# Reshaping a nanobody against an archaeal cytidylate kinase

A tryptophan in a loop of the target lies amid a largely helical binding site, with methionines, phenylalanines and leucines forming the nonpolar surface and charged residues around them. The target is a cytidylate kinase from the DPANN group, possibly just one domain of it, and the binder is a 120-residue nanobody. All structures and binding effects here are model predictions, and experiments might show something different.

Target sequence: MYDKTIIIFGFSGSGKSTSANEVGKTLKLRVVHPSSILRNIIEKKEVDTKHTTHNEGFWESREGMKMFMDRLNEKVPPDVISDRIILREAEKGNVVIDSWSLPWIARKGIKIYLKADITTRAKRVAARDGISYESALNAVRIKDKETRRLFKKVYGFDIKMDLKVFDSIISTDGKSRKEVIGEIINVIGINKVSGKSHTL

Starting nanobody: QVQLVETGGGLVQAGGSLRLSCAASGNTFTFKYMGWFRQAPGKQRELVAAISSGGITEYADSVKGRFTISRDNTKGSVYLQMNSLKPEDTAVYYCAAVEIGAGGPALNYWGRGTQVTVSS

Computed backbone of the complex, before any changes:
């Protein structure tokens, strides 16, 4: 069984969560989604890292709203607590993690950036969310800008420009999910066979 | 940069009414959640009311029936109608907004606050 950590990064509409699930299924690895961990922290529950799911309906409920809004006052931001837990999971190995911060803060792991043009991402978001392309493009544009600003402020790195941390950048434009997964698995296989270490 | 600006605070007699407004500056999200918090002297800041983009609302027990939250998704604004005001409602009121978009971290925003003073 693999003892490696696979870290998948991508902007909104890049397919990173779906790719993490498929890679984990194909390679029989644990899959950790930070959003599921954040929900557990907000609910003040023990984190279940063996089975994590994404539940969009929770964010539409009164219960989800109240939990999130109550947490805005918390002394320690949930994002910081989540980073510590996710870093610990990354150290354990045998895991795929779709994370925005981990490529820059984790010492180890095969780090993959799923890149897509903003127009490709907007089309995917529009289809997923049932909104117009123009609305999706505006949302993606603003989210990218504000997320980039947040990460520069909180962590000190630029998630758009500081790309030397990645072992591979895989374009998803014009590719099927099967093609993207195959490329990811190939990158993992190359690094596993060579006995790759992070030597930079 | 996204900023939240509150207006409508002031001094009012007990039993009176005020309407707070909060608007996001510039090109902004349709925020998933918007809401109002308050902080009275010597107390922790508390959630007063929240509203989702879909219109789901939540209120603190102390304000139910007296306060009404609403929002305008097109303008990116949120409002708090405060009726039957009591001296214990005296606090600095803060606007908050949250973006939980798919494919990214939560983005949280706070206003600078507006003073509400209810005299007996």
């Amino acid at each position: 069984m693999y003892d490696k950590t696979i870290i998948i990064f991508g902007f909104s509409g890049s397919g990173k969560s779906t790719s993490a699930n498929e890679v984990g299924k194909t390679l029989k690895l644990r899959v950790v989604h930070p959003s599921s961990i954040l929900r557990n922290i907000i609910e003040k529950k023990e984190v279940d890292t063996k089975h994590t799911t994404h539940n969009e309906g929770f964010w539409e409920s009164r219960e989800g709203m109240k939990m999130f809004m109550d947490r805005l006052n918390e002394k320690v931001p949930p994002d910081v607590i989540s980073d510590r837990i996710i870093l610990r999971e990354a150290e354990k190995g045998n895991v795929v993690i779709d994370s925005w911060s981990l490529p820059w803060i984790a010492r180890k792991g095969i780090k993959i950036y799923l890149k897509a043009d903003i127009t490709t991402r907007a089309k995917r978001v529009a289809a997923r969310d049932g909104i117009s392309y123009e609305s999706a493009l505006n949302a993606v544009r603003i989210k990218d800008k504000e997320t980039r600003r947040l990460f520069k402020k909180v962590y000190g790195f630029d998630i758009k420009m500081d790309l030397k941390v990645f072992d591979s950048i895989i374009s998803t434009d014009g590719k099927s999910r099967k093609e993207v997964i195959g490329e990811i698995i190939n990158v993992i296989g190359i690094n596993k066979v060579s006995g790759k270490s992070h030597t930079l | 940069q996204v900023q939240l600006v509150e207006t409508g605070g002031g001094l009012v007699q007990a039993g009176g009414s005020l309407r707070l407004s909060c608007a996001a500056s510039g090109n902004t999200f349709t925020f998933k959640y918007m809401g109002w918090f308050r902080q009275a002297p010597g107390k922790q800041r508390e959630l007063v009311a929240a509203i989702s983009s879909g219109g789901i609302t939540e209120y603190a027990d102390s304000v139910k029936g007296r306060f009404t939250i609403s929002r305008d998704n097109t303008k990116g604004s949120v409002y708090l109608q405060m009726n039957s005001l009591k001296p214990e409602d005296t606090a600095v009121y803060y606007c908050a907004a949250v973006e939980i978009g798919a494919g990214g971290p939560a983005l949280n925003y706070w206003g600078r606050g507006t003073q509400v003073t209810v005299s007996s």

Numbering runs sequentially along each chain, without an antibody scheme. Mutations were always in the nanobody, and each variant was built on and compared with the template, the best design up to that point.

## Phe29→Tyr/Ile100→Trp/Pro105→Tyr

Phe29 in CDR1 touched target Ile142 and Lys143. In CDR3, Ile100 met target Phe68, while Pro105 lay against target Trp100, Thr147 and Phe151. The modelled interaction got weaker, and the starting design remained the template. Tyr105 hydrogen-bonded to target Asp83 and Tyr155, and the new tryptophan reached target Trp59, but binder Lys32 lost its salt bridge to target Glu60. Together, the larger rings may have displaced the loops.

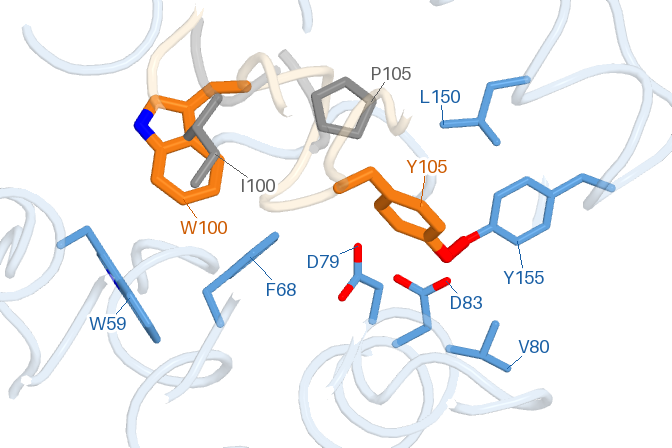
Pro105→Tyr and Ile100→Trp near target Trp59, Phe68, Asp83 and Tyr155, with old side chains gray, new ones orange and target residues blue. Here and below, any dashes link polar atoms that lie close in one sampled model; a bond that most other predictions lack is treated as absent in the text.

## Asn27→Asp/Ala102→Asp/Pro105→Trp

Asn27 in CDR1 grazed target Ile142, Ala102 in CDR3 skimmed target Ser12 and Arg128, and Pro105 sat beside target Trp100 and Phe151. This variant scored above the template in predicted binding and replaced it. Trp105 spread across target Val80, Leu150, Phe151, Val154 and Tyr155 and hydrogen-bonded to Asp83. Asp102 formed a salt bridge with target Arg128, and Asp27 settled against target Ile142. An indole suits a nonpolar pocket with an acidic edge, though no mutation could be credited alone.

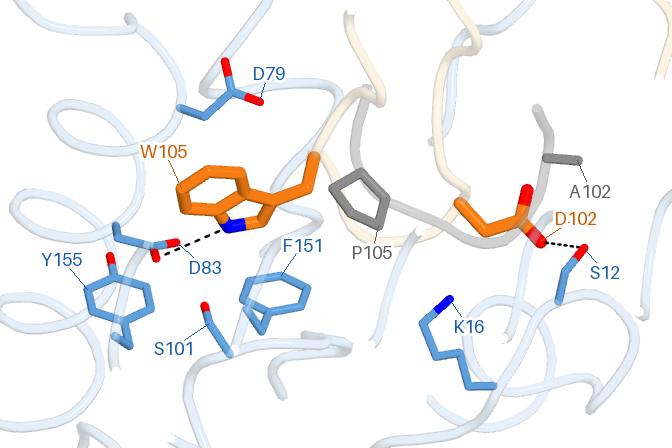
Pro105→Trp and Ala102→Asp with target Lys16, Asp79, Asp83, Phe151 and Tyr155.

## Ile56→Thr/Gly101→Leu

Ile56 in CDR2 rested against target Arg62, and Gly101 in CDR3 hardly reached target Trp100. The modelled interaction got stronger, and both mutations entered the template. Thr56 kept the arginine contact, while Leu101 met target Trp100 and Thr147. Binder Asp102 and Gly103 gained backbone hydrogen bonds to target Trp100 and Ser35, respectively, although Trp105 lost its bond to target Asp83. Leucine plausibly filled empty space, but threonine may also have contributed.

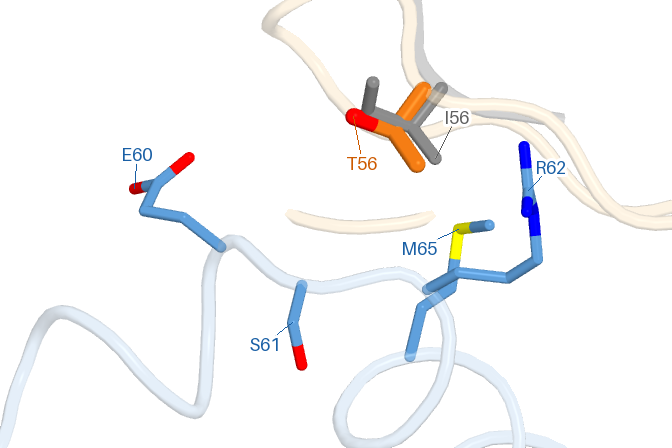
Ile56→Thr beside target Glu60, Ser61, Arg62 and Met65.

## Ile100→Pro/Asp102→Leu/Leu107→Phe

In this template's CDR3, Ile100 touched target Trp59 and Phe68, Asp102 paired with target Lys16, and Leu107 met target Glu146 and Leu150. By the model, the variant was far less likely to bind, and it was dropped. Pro100 lost target Trp59, Leu102 lost the salt bridge, and Phe107 shifted from target Leu150 toward Ile142 and Lys143. Removing a charge partner and constraining the loop with proline were both plausible costs.

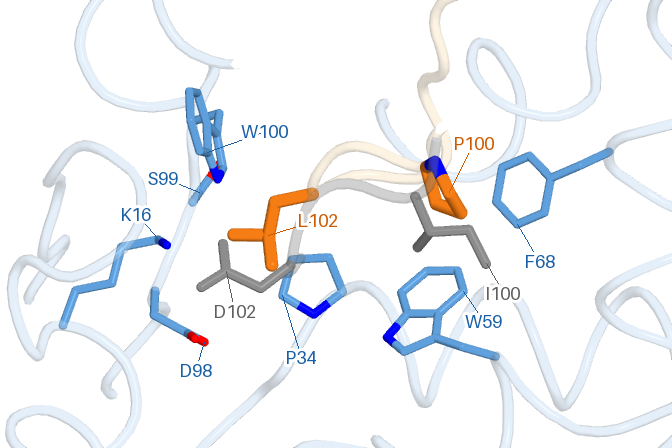
Asp102→Leu and Ile100→Pro near target Lys16, Trp59, Phe68 and Trp100.

## Ala50→Trp/Asn108→Glu

Ala50 in CDR2 faced target Met65 and Met69, and Asn108 in CDR3 touched target Leu72. Predicted binding fell below that of the template, which was kept. Glu108 gained a salt bridge to target Arg71, but Trp50 found no new partners, and binder Val98 lost target Met69. The indole may have crowded a surface that was already covered.

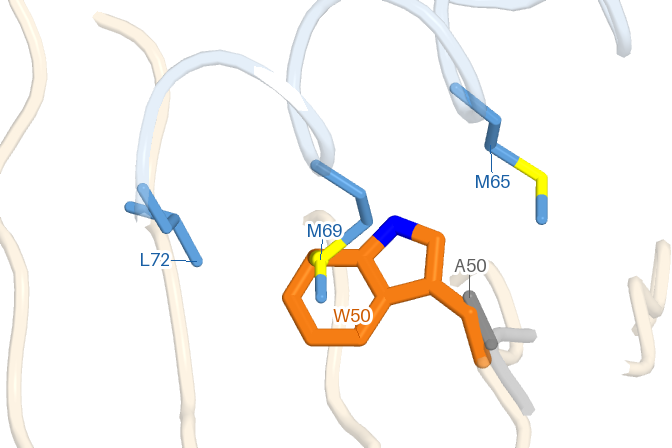
Ala50→Trp against target Met65, Met69 and Leu72.

## Leu101→Val

Leu101 lay against target Trp100 and Thr147. With valine, the modelled interaction weakened, so leucine stayed. Valine touched the same residues, and binder Ile100 even gained a backbone hydrogen bond to target Lys143. The contacts did not explain the loss, though a shorter side chain branching near the backbone may fill the space less well.

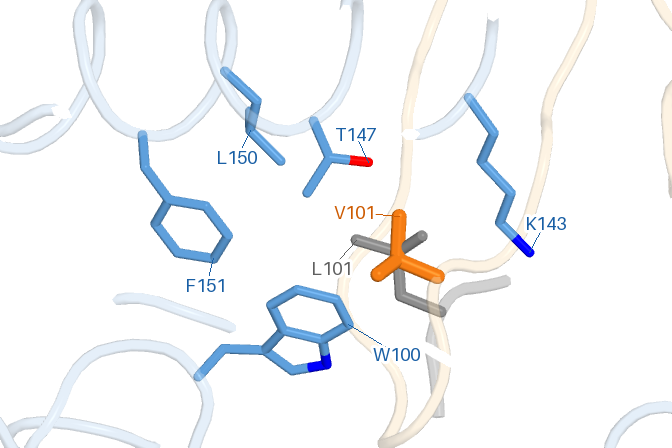
Leu101→Val near target Trp100, Lys143 and Thr147.

## Gly103→Leu

Gly103 in CDR3 made a backbone-to-backbone hydrogen bond with target Ser35. The variant was less likely to bind, by the model, and was set aside. Leu103 reached target Lys16, Pro34, Asp98, Ser99 and Trp100, but the Ser35 bond disappeared. Leucine may have been a poor match for these partly charged surroundings, or the turn may have needed glycine's flexibility.

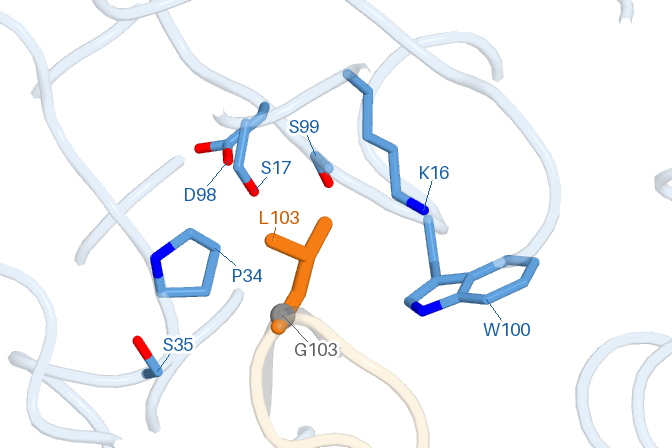
Gly103→Leu among target Lys16, Pro34, Ser35, Asp98 and Trp100.

## Tyr33→Phe/Glu99→Gln/Leu101→Phe

Tyr33 in CDR1 hydrogen-bonded to the backbone of target Trp59 and covered Met65, Phe68 and Met69. Glu99 in CDR3 paired with target Lys143, and Leu101 touched target Trp100 and Thr147. The combination scored below the template in modelled binding and was discarded. Phe101 extended to target Leu150 and Phe151, but Phe33 lacked the hydrogen bond, Gln99 lacked the salt bridge, and binder Asp102 came close to the like charge of target Glu56. These polar costs may have outweighed the added packing.

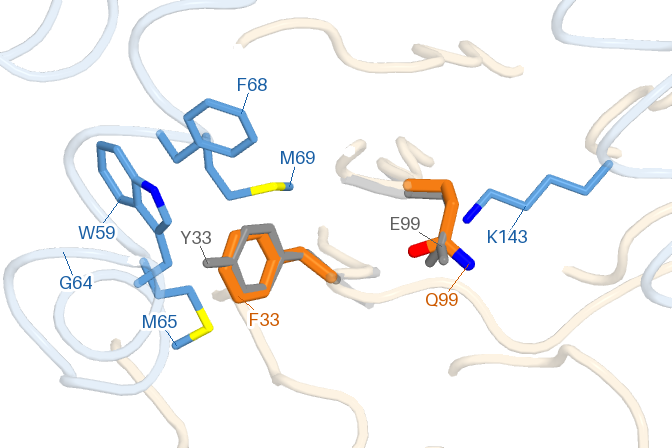
Tyr33→Phe and Glu99→Gln with target Trp59, Met65, Phe68 and Lys143.

## Phe29→Leu/Gly104→Asn/Trp105→Phe

Phe29 touched target Ala139, Ile142 and Lys143. Gly104 in CDR3 only brushed target Leu38 and its neighbors, while Trp105 occupied the pocket around target Phe151. The modelled interaction was weaker, leaving the template unchanged. Asn104 hydrogen-bonded to target Ser82, but Leu29 retained only target Ile142, and Phe105 lost target Leu150 and Val154. Reduced nonpolar coverage was a likely cause.

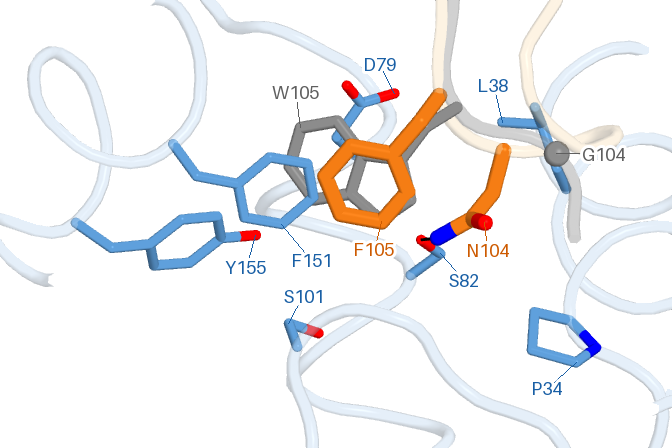
Trp105→Phe and Gly104→Asn near target Leu38, Ser82, Phe151 and Tyr155.

## Phe29→Trp/Thr57→Asp/Leu101→Ile

Phe29 lay along target Ala139, Ile142 and Lys143, the backbone of Thr57 in CDR2 bonded to target Arg62, and Leu101 met target Trp100 and Thr147. The model made this variant less likely to bind, and it went no further. Trp29 lost target Ala139, while Asp57 kept the backbone bond without gaining a salt bridge. Ile101 added target Lys143, but it branches early like valine and may have shared that drawback.

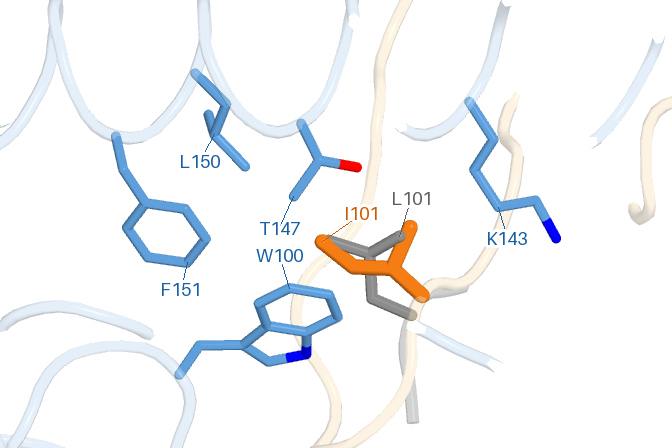
Leu101→Ile beside target Trp100, Lys143 and Thr147.

## Tyr33→Thr/Glu58→Asp/Ile100→Leu

Tyr33 bonded to target Trp59 and covered Phe68, Glu58 in CDR2 paired with target Arg62, and Ile100 touched target Trp59 and Phe68. Predicted binding was about level, so the template stood. Thr33 lost both aromatic partners and Asp58 lost the salt bridge, while Leu100 preserved isoleucine's contacts. Hydrogen bonds from binder Asp102 to target Lys16 and from binder Trp105 to target Asp83 may have compensated.

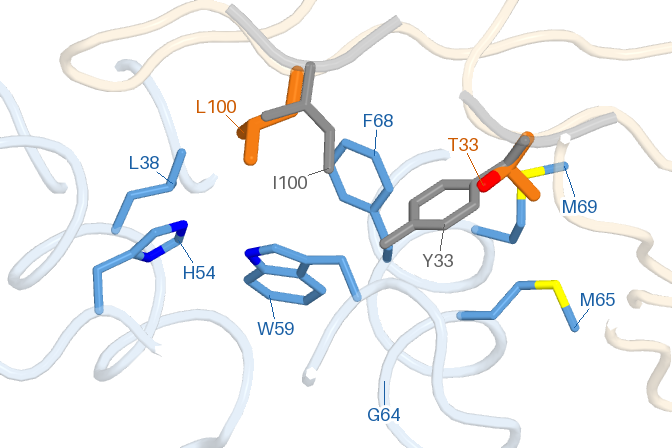
Tyr33→Thr and Ile100→Leu near target Trp59, Met65, Phe68 and Met69.

## Phe29→Trp/Ala50→Gly

Phe29 contacted target Ala139, Ile142 and Lys143, and Ala50 touched target Met65 and Met69. The pair weakened the modelled interaction and was not retained. Trp29 traded target Ala139 for Glu146, while Gly50 scarcely reached target Met65. Either a poorly fitting ring or the missing methyl group could have been responsible.

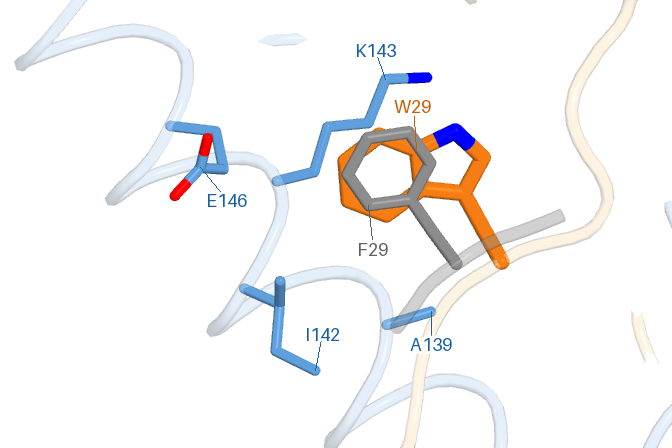
Phe29→Trp with target Ala139, Ile142, Lys143 and Glu146.

## Gly35→Trp

Gly35, at the end of CDR1, made only glancing contact with target Met69. The variant scored far below the template in predicted binding and was rejected. The model could not place it on the target with confidence, so no new contacts could be trusted. There was probably no room for an indole here.

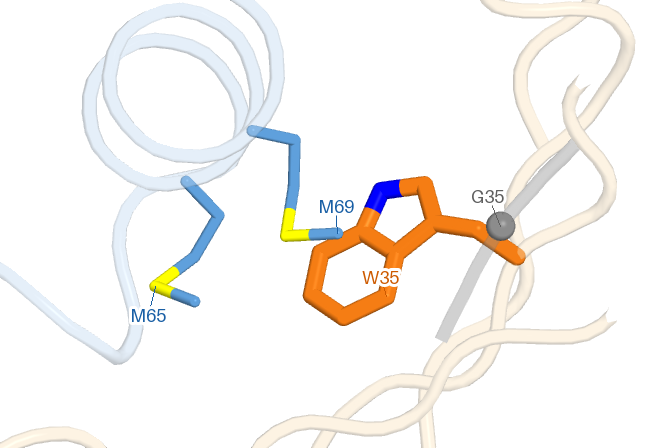
Gly35→Trp near target Met65 and Met69.

## Ser53→Asn

Ser53 in CDR2 had no consistent contact with the target. With asparagine, the modelled interaction strengthened, and this variant became the template. Asn53 had no consistent partner either. Elsewhere, binder Asp102 gained a backbone hydrogen bond to target Lys16, and binder Trp105 regained target Val80 and Asp83, while the bond to target Ser35 disappeared. Any effect was presumably indirect, and the contacts did not reveal its cause.

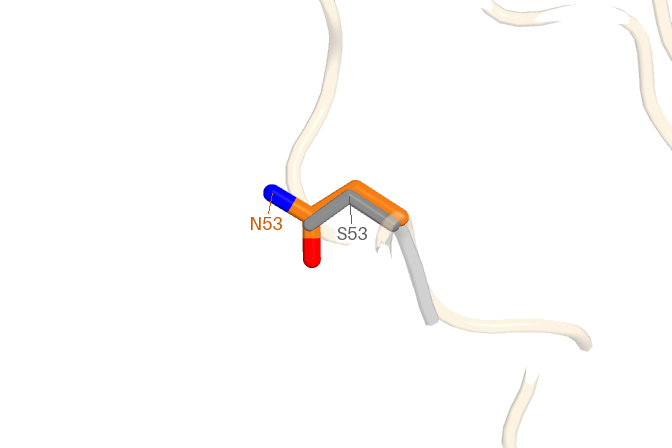
Ser53→Asn, with no target residue close enough to be drawn.

## Leu101→Met

In the new template, Leu101 rested on target Trp100. By the model, the methionine variant was about equally likely to bind, and leucine was kept. Met101 also reached target Thr147, Leu150 and Phe151. Its long, flexible chain apparently fitted, although wider contact brought no predicted gain.

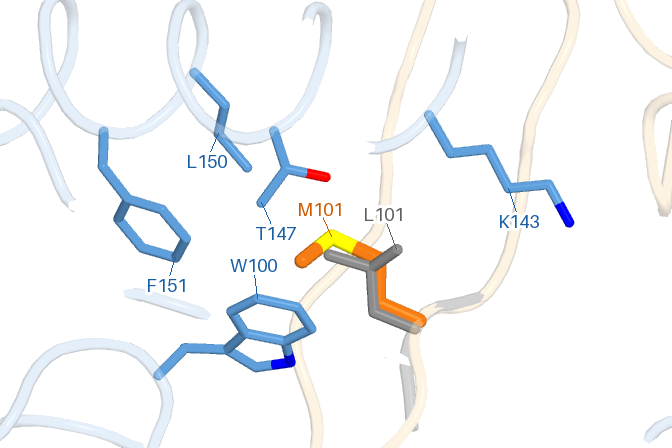
Leu101→Met among target Trp100, Thr147, Leu150 and Phe151.

## The resulting design

The best design carried Asn27→Asp/Ser53→Asn/Ile56→Thr/Gly101→Leu/Ala102→Asp/Pro105→Trp. It scored far above the starting nanobody in predicted binding, and its interface was modelled with confidence.

Final nanobody: QVQLVETGGGLVQAGGSLRLSCAASGDTFTFKYMGWFRQAPGKQRELVAAISNGGTTEYADSVKGRFTISRDNTKGSVYLQMNSLKPEDTAVYYCAAVEILDGGWALNYWGRGTQVTVSS

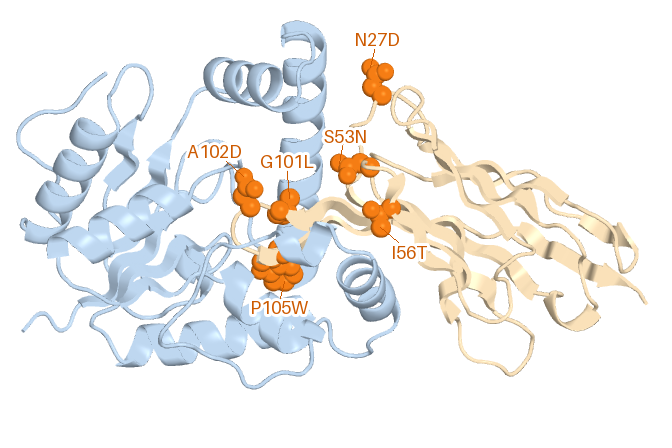
The final complex, with the target pale blue, the binder pale orange and side chains that differ from the start as orange spheres.

## What this target wants

The predictions favored a CDR3 with tryptophan at 105, spanning the target pocket from Asp83 to Phe151 and Tyr155, and aspartate at 102, near target Lys16 and Arg128. Both preferences came from combined mutations. Single mutations supported leucine or methionine over valine at 101, against target Trp100, and glycine over leucine at 103. They also supported asparagine at 53, for unclear reasons.

The target's Met65, Phe68, Met69 and Leu72 formed another nonpolar patch, covered by binder Tyr33, Phe37, Leu47, Ala50, Val98, Ile100 and Trp110. Small residues appeared to suit binder positions 35 and 50, with alanine the safest choice at 50. Phenylalanine at 29, against target Ile142, was never bettered, though its replacements always came with other mutations. Binder Lys32, Glu58 and Glu99 complemented target Glu60, Arg62 and Lys143, respectively, although one variant lost the Arg62 bridge without a net predicted cost.

The predictions argued most strongly against tryptophan at 35 and against combining proline at 100, leucine at 102 and phenylalanine at 107. They generally favored filling nonpolar space while preserving nearby charge pairs, and added contacts alone were a poor guide.